A binder at this site on UDP-N-acetylglucosamine pyrophosphorylase faces a mixed chemical problem. It must cover a helix bearing alanine, leucine and tyrosine side chains while accommodating the positive and negative charges nearby and the target's N-terminal segment.

The target sequence is: MTYNDANYQIIILAAGKGTRMESDLPKVMHKVGGVPMLETVLKNSLNVTNDVIIVYSEELKKHLTPYANMCRFVLQEEPKGTAHATYAAIDLINKNKIILVLYADHPLITPKLMHELIAYLSLTNSALVTLSFERANPVQYGRIATDKNGEFLEIIEHKNASAEEKNIKLCNSGIMAFSSEILNKYLPLFATNTNGHKEVYLTEIVKICKNHGEKVSYLLSTDHDLIVGVNTKNELEEANNIFAQNKS

The starting design, a 71-residue minibinder, is: SENEELQFALFKMLTERIEAKLLAAFLIELAEALNKGEKEVKVGSRTFTIDELREMVKNGDLDELIKAIEE

Computed backbone of the complex, before any changes:
């Protein structure tokens, strides 16, 4: 079977503020397994496709020189959220592609998980697929609400969840696959319109797609340890512990 | 639908048996063939009818399909 990665593009969102790390080093330059998180996500992405785009903030710029010949770069000029960050790359998205949106602060996402997400998008004929996992204590992750048949209803953000909804164990990672057509069609509708909010999040595209009659699916991963976001020193330590366990 | 059930079954049965990059490539081609209403899909040097794939899933015997994917 001939493998052809020309059908894929990966957008790595690396423009988030790292204020909870309490360090002058940008969040995504902190190390897991001795390697900056951004570098690990980039190298894993390059195992899937050579068409990789990093969306960066100004404070990350001086750290990107080692990667200059490996991918393309787009500046997010203002910290207006993940939808705005993804939109900054919209002109680099080609027609007839599958688009993965990844996060530089999720360093343990593997090429295997990326390919599974791509496969699932195609086999379900979905507008988008979000990577999901189950967690006994969901903490601040968005919850995936389903109907009685297990069909995807909505993503409920932690801050908006009722007491009962906070008990939902099915979590949204925020890592998503799209067709380029769907991303081009729906992202412009909301990505720059804050409506008084400070940030607009990519996960809002789920509700927009469903409201327009598009099929939205989730892929439940049993590899929940690999779906670790790093925002604090404690989470960095957790990611390093998971890395060390997987290396044994 | 029968097409969705076939694709989901192949995803579950082939996951962990072949490299994920090959699984993705195969399922993309199968999805395209099914969406066009085609009755067969080319896999490497082999061609499989959709009915053959259904029978392979029903019998649990994917060895010839895996060989073709891994060519």
């Amino acid at each position: 079977m001939t493998y052809n990665d020309a059908n894929y593009q990966i957008i790595i969102l690396a423009a988030g503020k790292g204020t909870r790390m309490e360090s002058d080093l940008p969040k995504v330059m902190h190390k897991v397994g001795g390697v900056p998180m951004l570098e690990t996500v980039l190298k894993n992405s390059l195992n899937v496709t050579n068409d990789v785009i990093i969306v960066y903030s100004e404070e990350l710029k001086k750290h990107l020189t080692p990667y200059a010949n490996m991918c393309r770069f787009v500046l997010q000029e203002e910290p207006k959220g993940t939808a705005h960050a993804t939109y900054a790359a919209i002109d680099l998205i080609n027609k007839n592609k599958i688009i993965l949106v990844l996060y530089a602060d999720h360093p343990l996402i593997t090429p295997k998980l990326m390919h599974e997400l791509i496969a699932y998008l195609s086999l379900t004929n979905s507008a988008l697929v979000t990577l999901s996992f189950e967690r006994a204590n969901p903490v601040q992750y968005g919850r995936i609400a389903t109907d009685k048949n297990g069909e995807f209803l909505e993503i409920i953000e932690h801050k908006n969840a009722s007491a009962e909804e906070k008990n939902i164990k099915l979590c949204n990672s925020g890592i998503m696959a799209f067709s380029s057509e769907i991303l081009n069609k729906y992202l412009p509708l909301f990505a720059t319109n804050t409506n008084g909010h400070k940030e607009v999040y990519l996960t809002e595209i789920v509700k927009i797609c469903k409201n327009h009659g598009e099929k939205v699916s989730y892929l439940l991963s049993t590899d929940h340890d690999l779906i670790v976001g790093v925002n604090t020193k404690n989470e960095l330590e957790e990611a390093n512990n998971i890395f060390a366990q997987n290396k044994s | 639908s029968e097409n969705e059930e076939l694709q989901f079954a192949l995803f579950k049965m082939l996951t962990e048996r072949i490299e994920a990059k090959l699984l993705a490539a195969f399922l993309i081609e199968l999805a395209e063939a099914l969406n066009k209403g085609e009755k067969e899909v080319k896999v490497g040097s082999r061609t499989f009818t959709i009915d053959e794939l259904r029978e392979m899933v029903k019998n649990g015997d994917l060895d010839e399909l895996i060989k073709a994917i891994e060519e």

All structures and outcomes here are computed rather than measured, with each mutation's effect inferred from how a model rates the predicted interface. Each mutant is made from the working design, the best so far, and compared with it.

## Mutant 1: A25→S

Binder A25, in helix 2, lightly brushes target M1, T2, Y3 and Y8. What happens when A25→S adds a hydroxyl group?

Predicted binding is weaker, so alanine stays. The serine rests against target M1, and its hydroxyl may be losing contact with water without gaining a hydrogen bond in return.

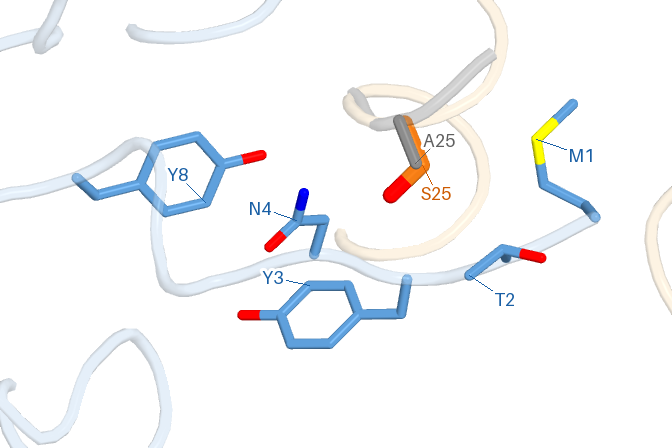
A25→S near target M1, T2, Y3 and Y8, with the old side chain gray, the new one orange and target residues blue. In every panel, a dashed line is a polar contact in that particular model; a bond that most other predictions lack is treated as absent in the text.

## Mutant 2: A24→V

Also in helix 2, binder A24 lies against target H115 and A119. How does A24→V, with its extra methyl groups, fare?

The mutant ranks far lower and is discarded. The model cannot place it on the target with confidence, so its contacts are unknown. A plausible inference is that the helices approach too closely here to admit a branched side chain.

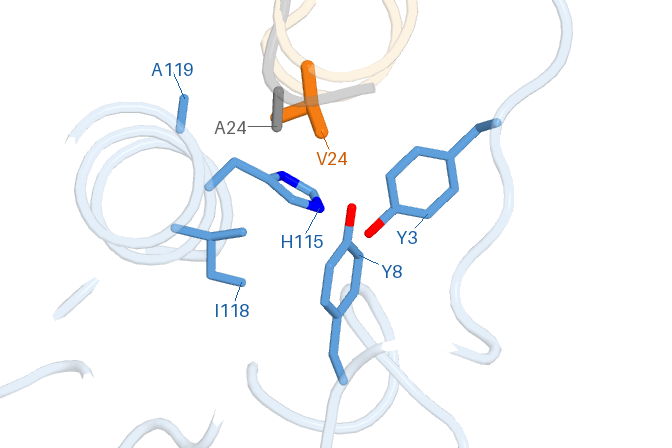
A24→V beside target H115, I118 and A119.

## Mutant 3: F11→L

In helix 1, binder F11 nestles among target A119, Y120, L123 and L219. What follows when F11→L exchanges the aromatic ring for an aliphatic group?

The result is a much poorer predicted binder, and F11 is kept. No reliable bound arrangement emerges. Leucine probably cannot span the hydrophobic patch that the broad ring covers.

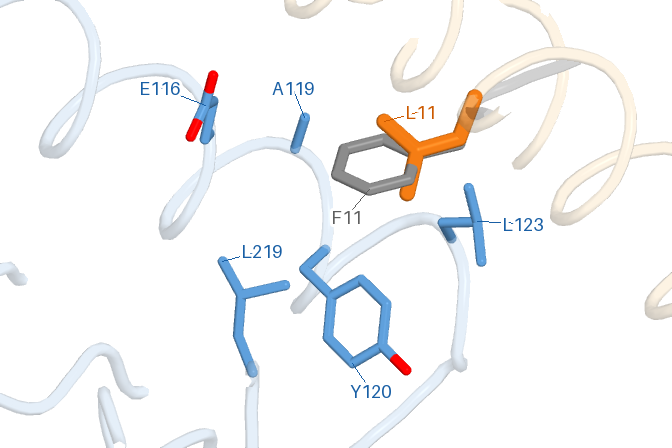
F11→L among target A119, Y120, L123 and L219.

## Mutant 4: E16→K

Binder E16, in helix 1, forms a salt bridge with target K112 but also sits near the negative target E116. What does reversing its charge with E16→K do?

The predicted effect is negative, so glutamate remains. The lysine finds no steady partner on the target. The lost attraction to target K112 apparently matters more than any relief from repulsion.

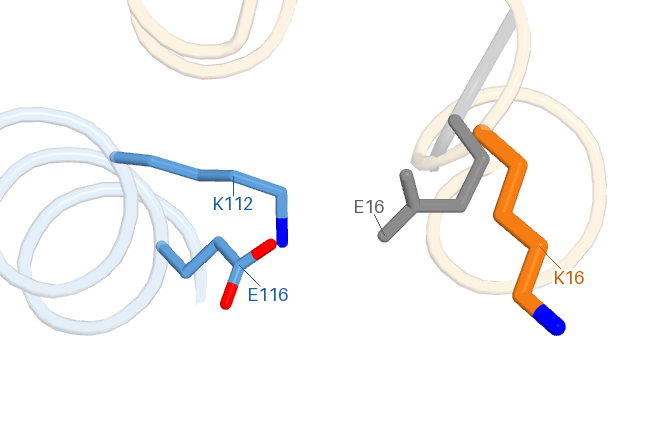
E16→K near target K112 and E116.

## Mutant 5: N3→D

Binder N3, early in helix 1, has no lasting contact with the target. Does the negative charge of N3→D matter?

The ranking is about the same, and N3 stays. Aspartate does not engage the target either, which likely explains the indifference.

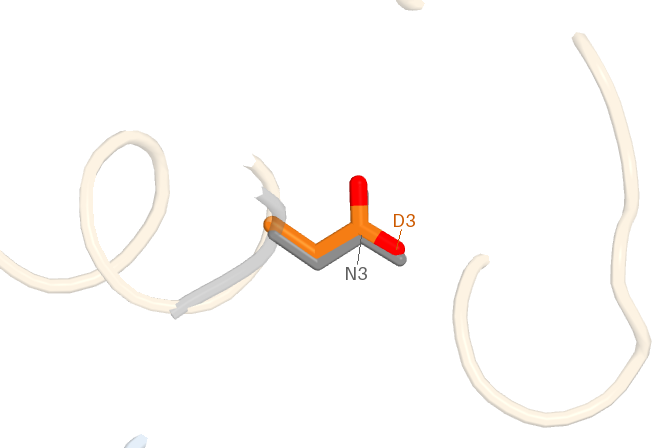
N3→D, with no target residue close enough to draw.

## Mutant 6: E4→Q

In helix 1, binder E4 makes a salt bridge with target K215. What comes of neutralizing it with E4→Q?

Predicted binding hardly changes, and the mutation is not adopted. Glutamine only grazes target T124 and K215, while binder F8 gains contact with target T124. The bridge may contribute little, as is common for ion pairs exposed to water, or the new packing may offset its loss.

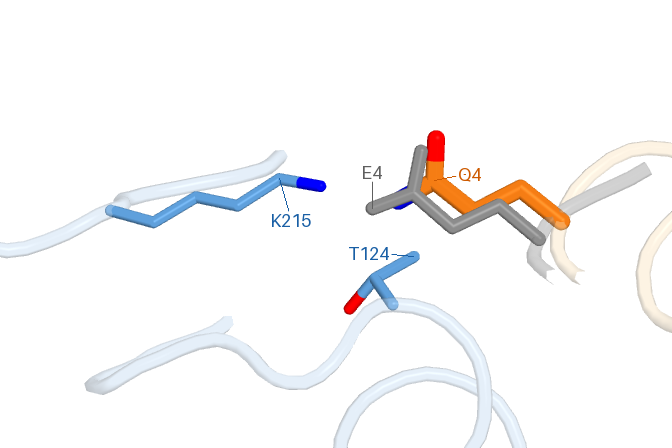
E4→Q beside target T124 and K215.

## Mutant 7: I28→W

Binder I28, in helix 2, leans on target Y8 and I98. How does the much bulkier I28→W compare?

It ranks about level with the working design, which keeps I28. Tryptophan gives up the original packing and skims target N7 and S122, while binder L27 gains contact with target L123. These losses and gains may roughly cancel.

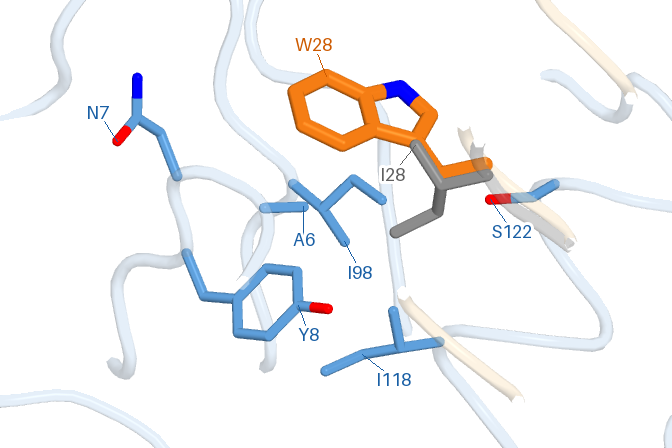
I28→W near target N7, Y8, I98 and S122.

## Mutant 8: I28→V

With binder I28 still against target Y8 and I98, what is the effect of trimming one carbon through I28→V?

The mutant is predicted to bind better and becomes the working design. Valine makes only light contact with target Y8, I98, I118 and S122, and target A119 now meets binder L27 instead of binder A24. The smaller residue may let helix 2 settle differently, though the contacts alone do not explain the gain.

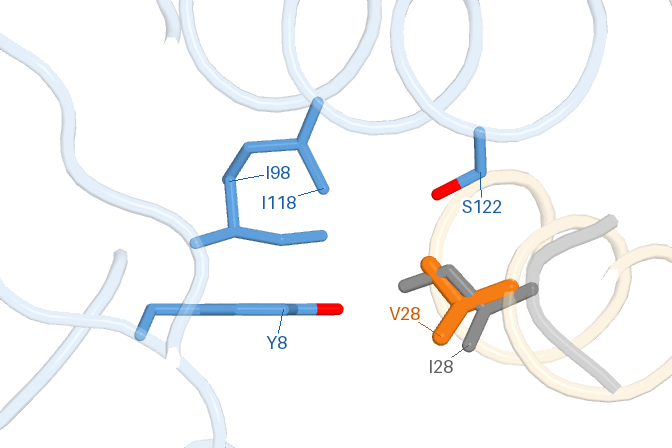
I28→V among target Y8, I98, I118 and S122.

## Mutant 9: V43→L

From strand 1, binder V43 just reaches target M1. What does the longer side chain of V43→L bring?

The predicted effect is neutral, so V43 is retained. Leucine sits more fully against target M1, and binder A24 picks up target I118. Chain ends are often mobile, so extra packing there may be worth little.

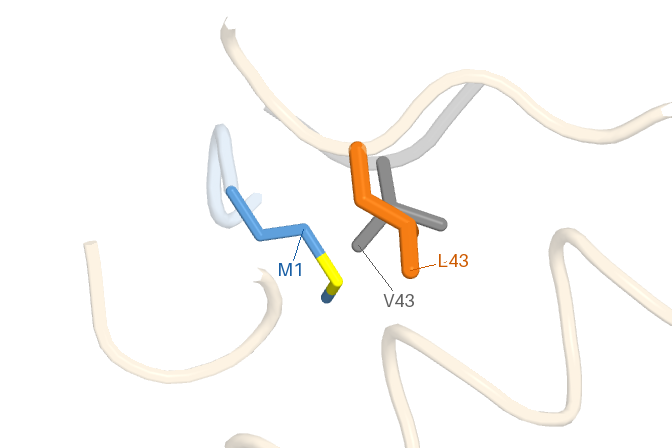
V43→L next to target M1.

## Mutant 10: A20→K

Binder A20, in helix 2, contacts target K112 and H115, with the acidic target E116 nearby. How does A20→K affect the interface?

Predicted binding is far weaker, and alanine stays. The lysine lies against target K112 and E116 and forms a salt bridge with the latter, while binder A24 gains target I118 and A119. However, binder F8 loses target Y120, and binder F11 loses target A119 and L219. The long side chain seems to shift the binder, disrupting aromatic packing that the new bridge cannot replace.

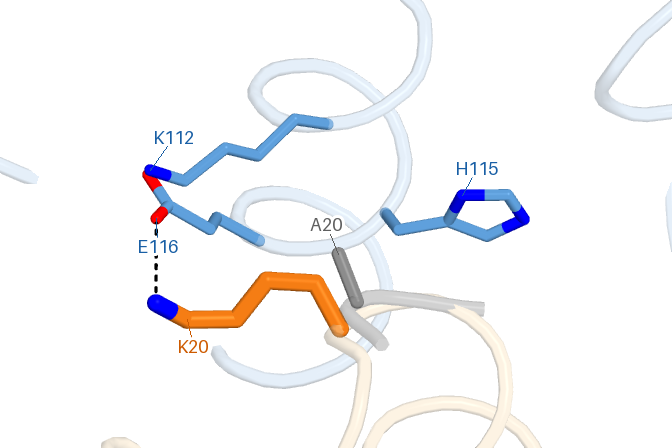
A20→K beside target K112, H115 and E116.

## Mutant 11: A25→Y

In the working design, binder A25 rests on target Y3. What results when A25→Y puts an aromatic ring there?

The mutant ranks lower and is set aside, although tyrosine contacts target M1, T2 and Y3 and hydrogen-bonds to the backbone of target T2. These contacts do not explain the decline. Since serine also ranks lower, the position may prefer a small, nonpolar side chain.

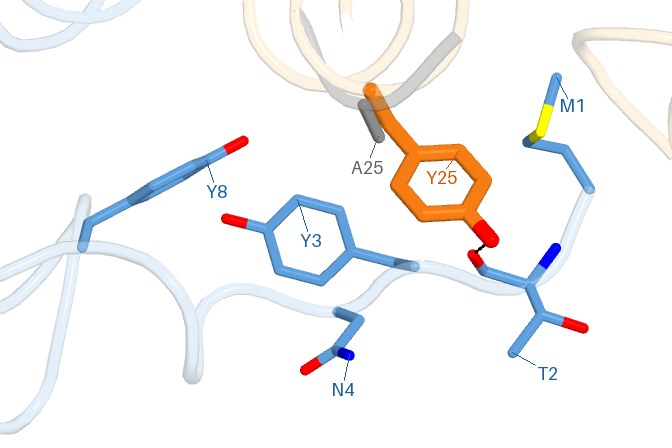
A25→Y near target M1, T2, Y3 and Y8.

## Mutant 12: F8→K

Binder F8, in helix 1, lies across target Y120 and L123. What happens when F8→K replaces the ring with a flexible, positively charged chain?

Predicted binding is stronger, and K8 joins V28 in the working design. Lysine keeps contact with target L123 and forms a salt bridge with target E151. Its hydrocarbon stem probably preserves some of the ring's packing while its tip reaches a charge that phenylalanine cannot pair with.

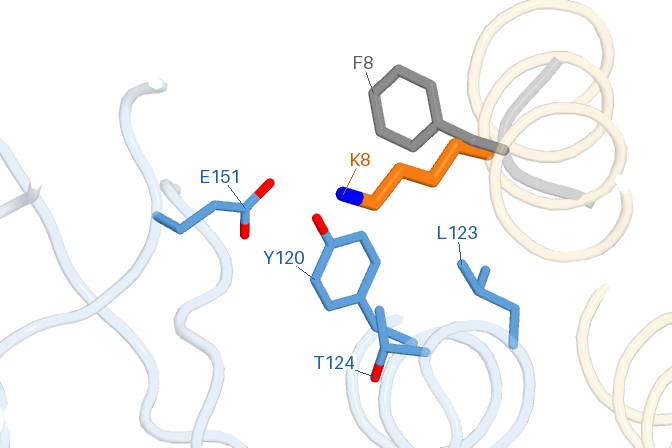
F8→K among target Y120, L123, T124 and E151.

## Mutant 13: K8→S

Binder K8 now touches target L123 and pairs with target E151. How does K8→S, a short polar replacement, perform?

It is predicted to bind worse, so K8 stays. Serine has no salt bridge and scarcely reaches target L123. Binder E4 also loses target T124, and binder F11 loses target E116. This suggests that lysine's value lies in its length and charge, beyond simply being polar.

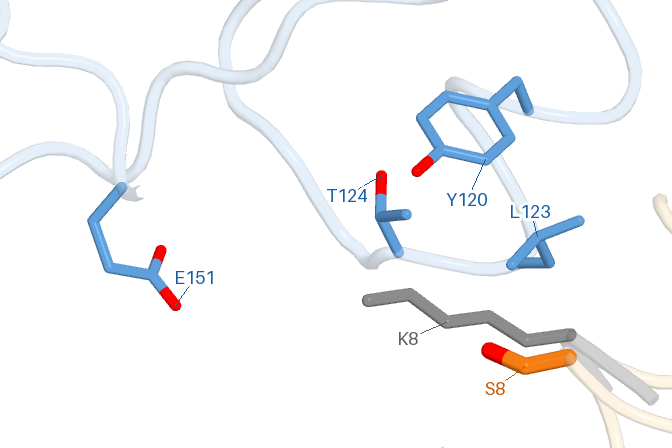
K8→S near target L123, T124 and E151.

## Mutant 14: L27→F

In helix 2, binder L27 sits against target A119. What is the effect of L27→F, a larger and flatter hydrophobic group?

The mutant is a better predicted binder, and F27 is carried forward. The ring covers both target A119 and L123. Binder L23 gains target A119 and binder A24 gains target I118, although binder K8 leaves target L123. The likely benefit is more continuous nonpolar packing along the target helix.

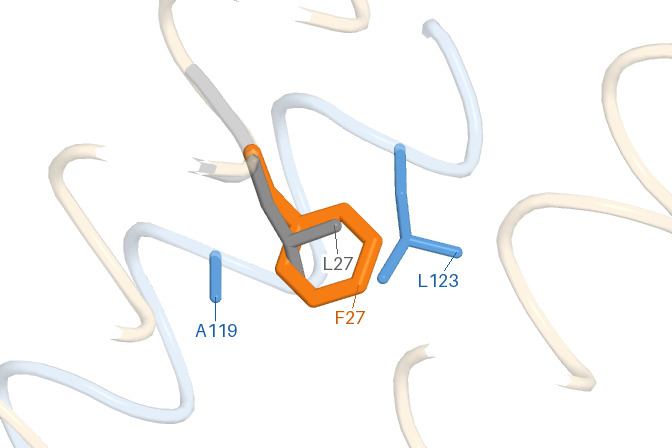
L27→F beside target A119 and L123.

## Mutant 15: E4→L

Binder E4 now contacts target T124 as well as bridging to target K215. What does the nonpolar E4→L do?

Predicted binding is essentially unchanged, and E4 remains. Leucine gives up the bridge and lies against target L123 and T124. Together with the glutamine result, this points to a position tolerant of different chemistries.

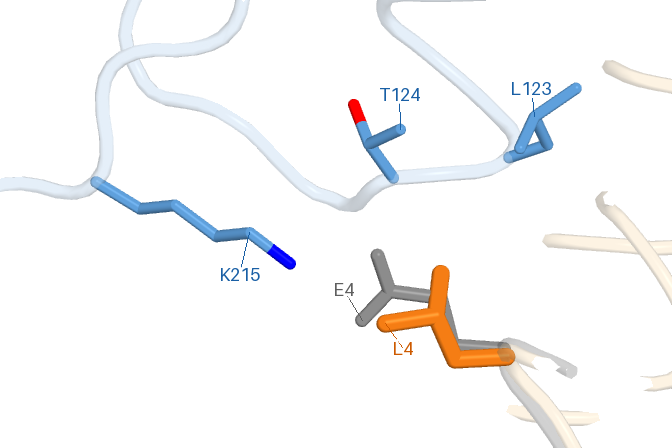
E4→L near target L123, T124 and K215.

## Mutant 16: G44→R

Binder G44, in a loop, makes glancing contact with target M1. How does the design respond when G44→R adds a long, charged side chain?

It ranks about the same, so glycine is kept. Arginine lies against target Y3 and hydrogen-bonds to it, but binder I69 and E71 lose their backbone hydrogen bonds with target M1. One hold on the target's N-terminus appears to be traded for another.

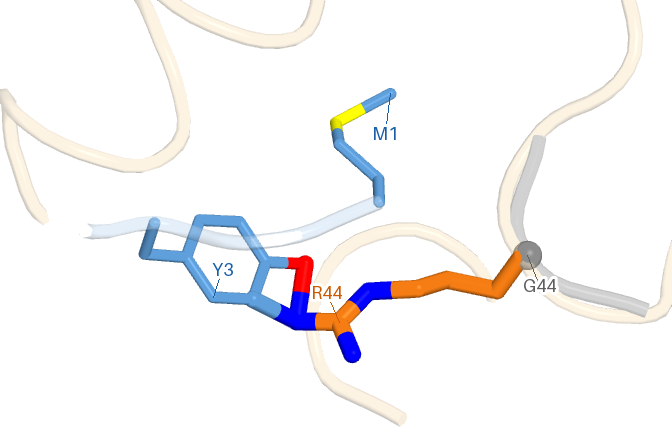
G44→R beside target M1 and Y3.

## Mutant 17: I69→L

In helix 4, binder I69 shares a backbone-to-backbone hydrogen bond with target M1. Does moving the side chain's branch point with I69→L make a difference?

There is little predicted effect, and I69 stays. Leucine keeps no steady contact with the target, suggesting that this hydrogen bond contributes little.

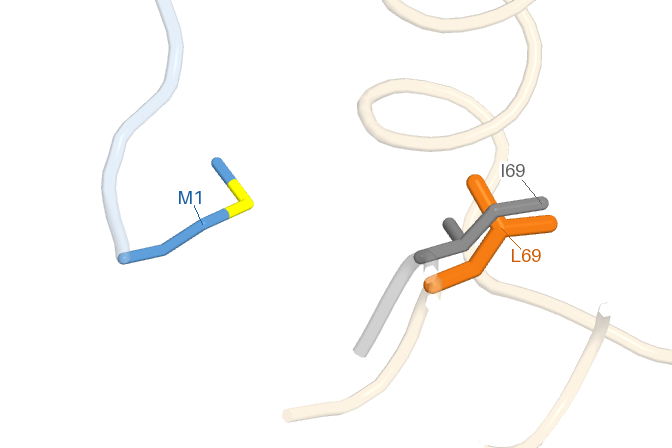
I69→L near target M1.

## What the predictions favor

The best design overall carries F8→K/L27→F/I28→V. It ranks far higher than the starting design, and its interface is predicted with confidence.

Its sequence is: SENEELQKALFKMLTERIEAKLLAAFFVELAEALNKGEKEVKVGSRTFTIDELREMVKNGDLDELIKAIEE

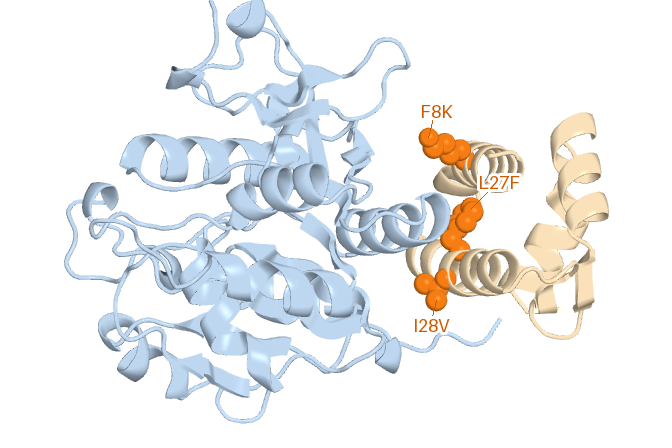
The final complex, with the target pale blue, the binder pale orange and the side chains of F8→K/L27→F/I28→V as orange spheres.

The predictions favor a hydrophobic center in which the aromatic binder residues F11 and F27 cover target A119 and L123, with F11 extending to target Y120 and L219. Alongside them, binder helix 2 does best with small nonpolar residues: alanine at 20, 24 and 25, and valine at 28. Around this center, the favored charges are binder K8, pairing with target E151, and binder E16, pairing with target K112.

Binder positions 3, 4, 43, 44 and 69 tolerate the replacements tried, with no predicted gain. The changes to avoid in the binder, according to the predictions, are swapping the ring at 11 for leucine, enlarging the alanines at 20, 24 or 25, reversing the charge at 16, and shortening the lysine at 8 to serine.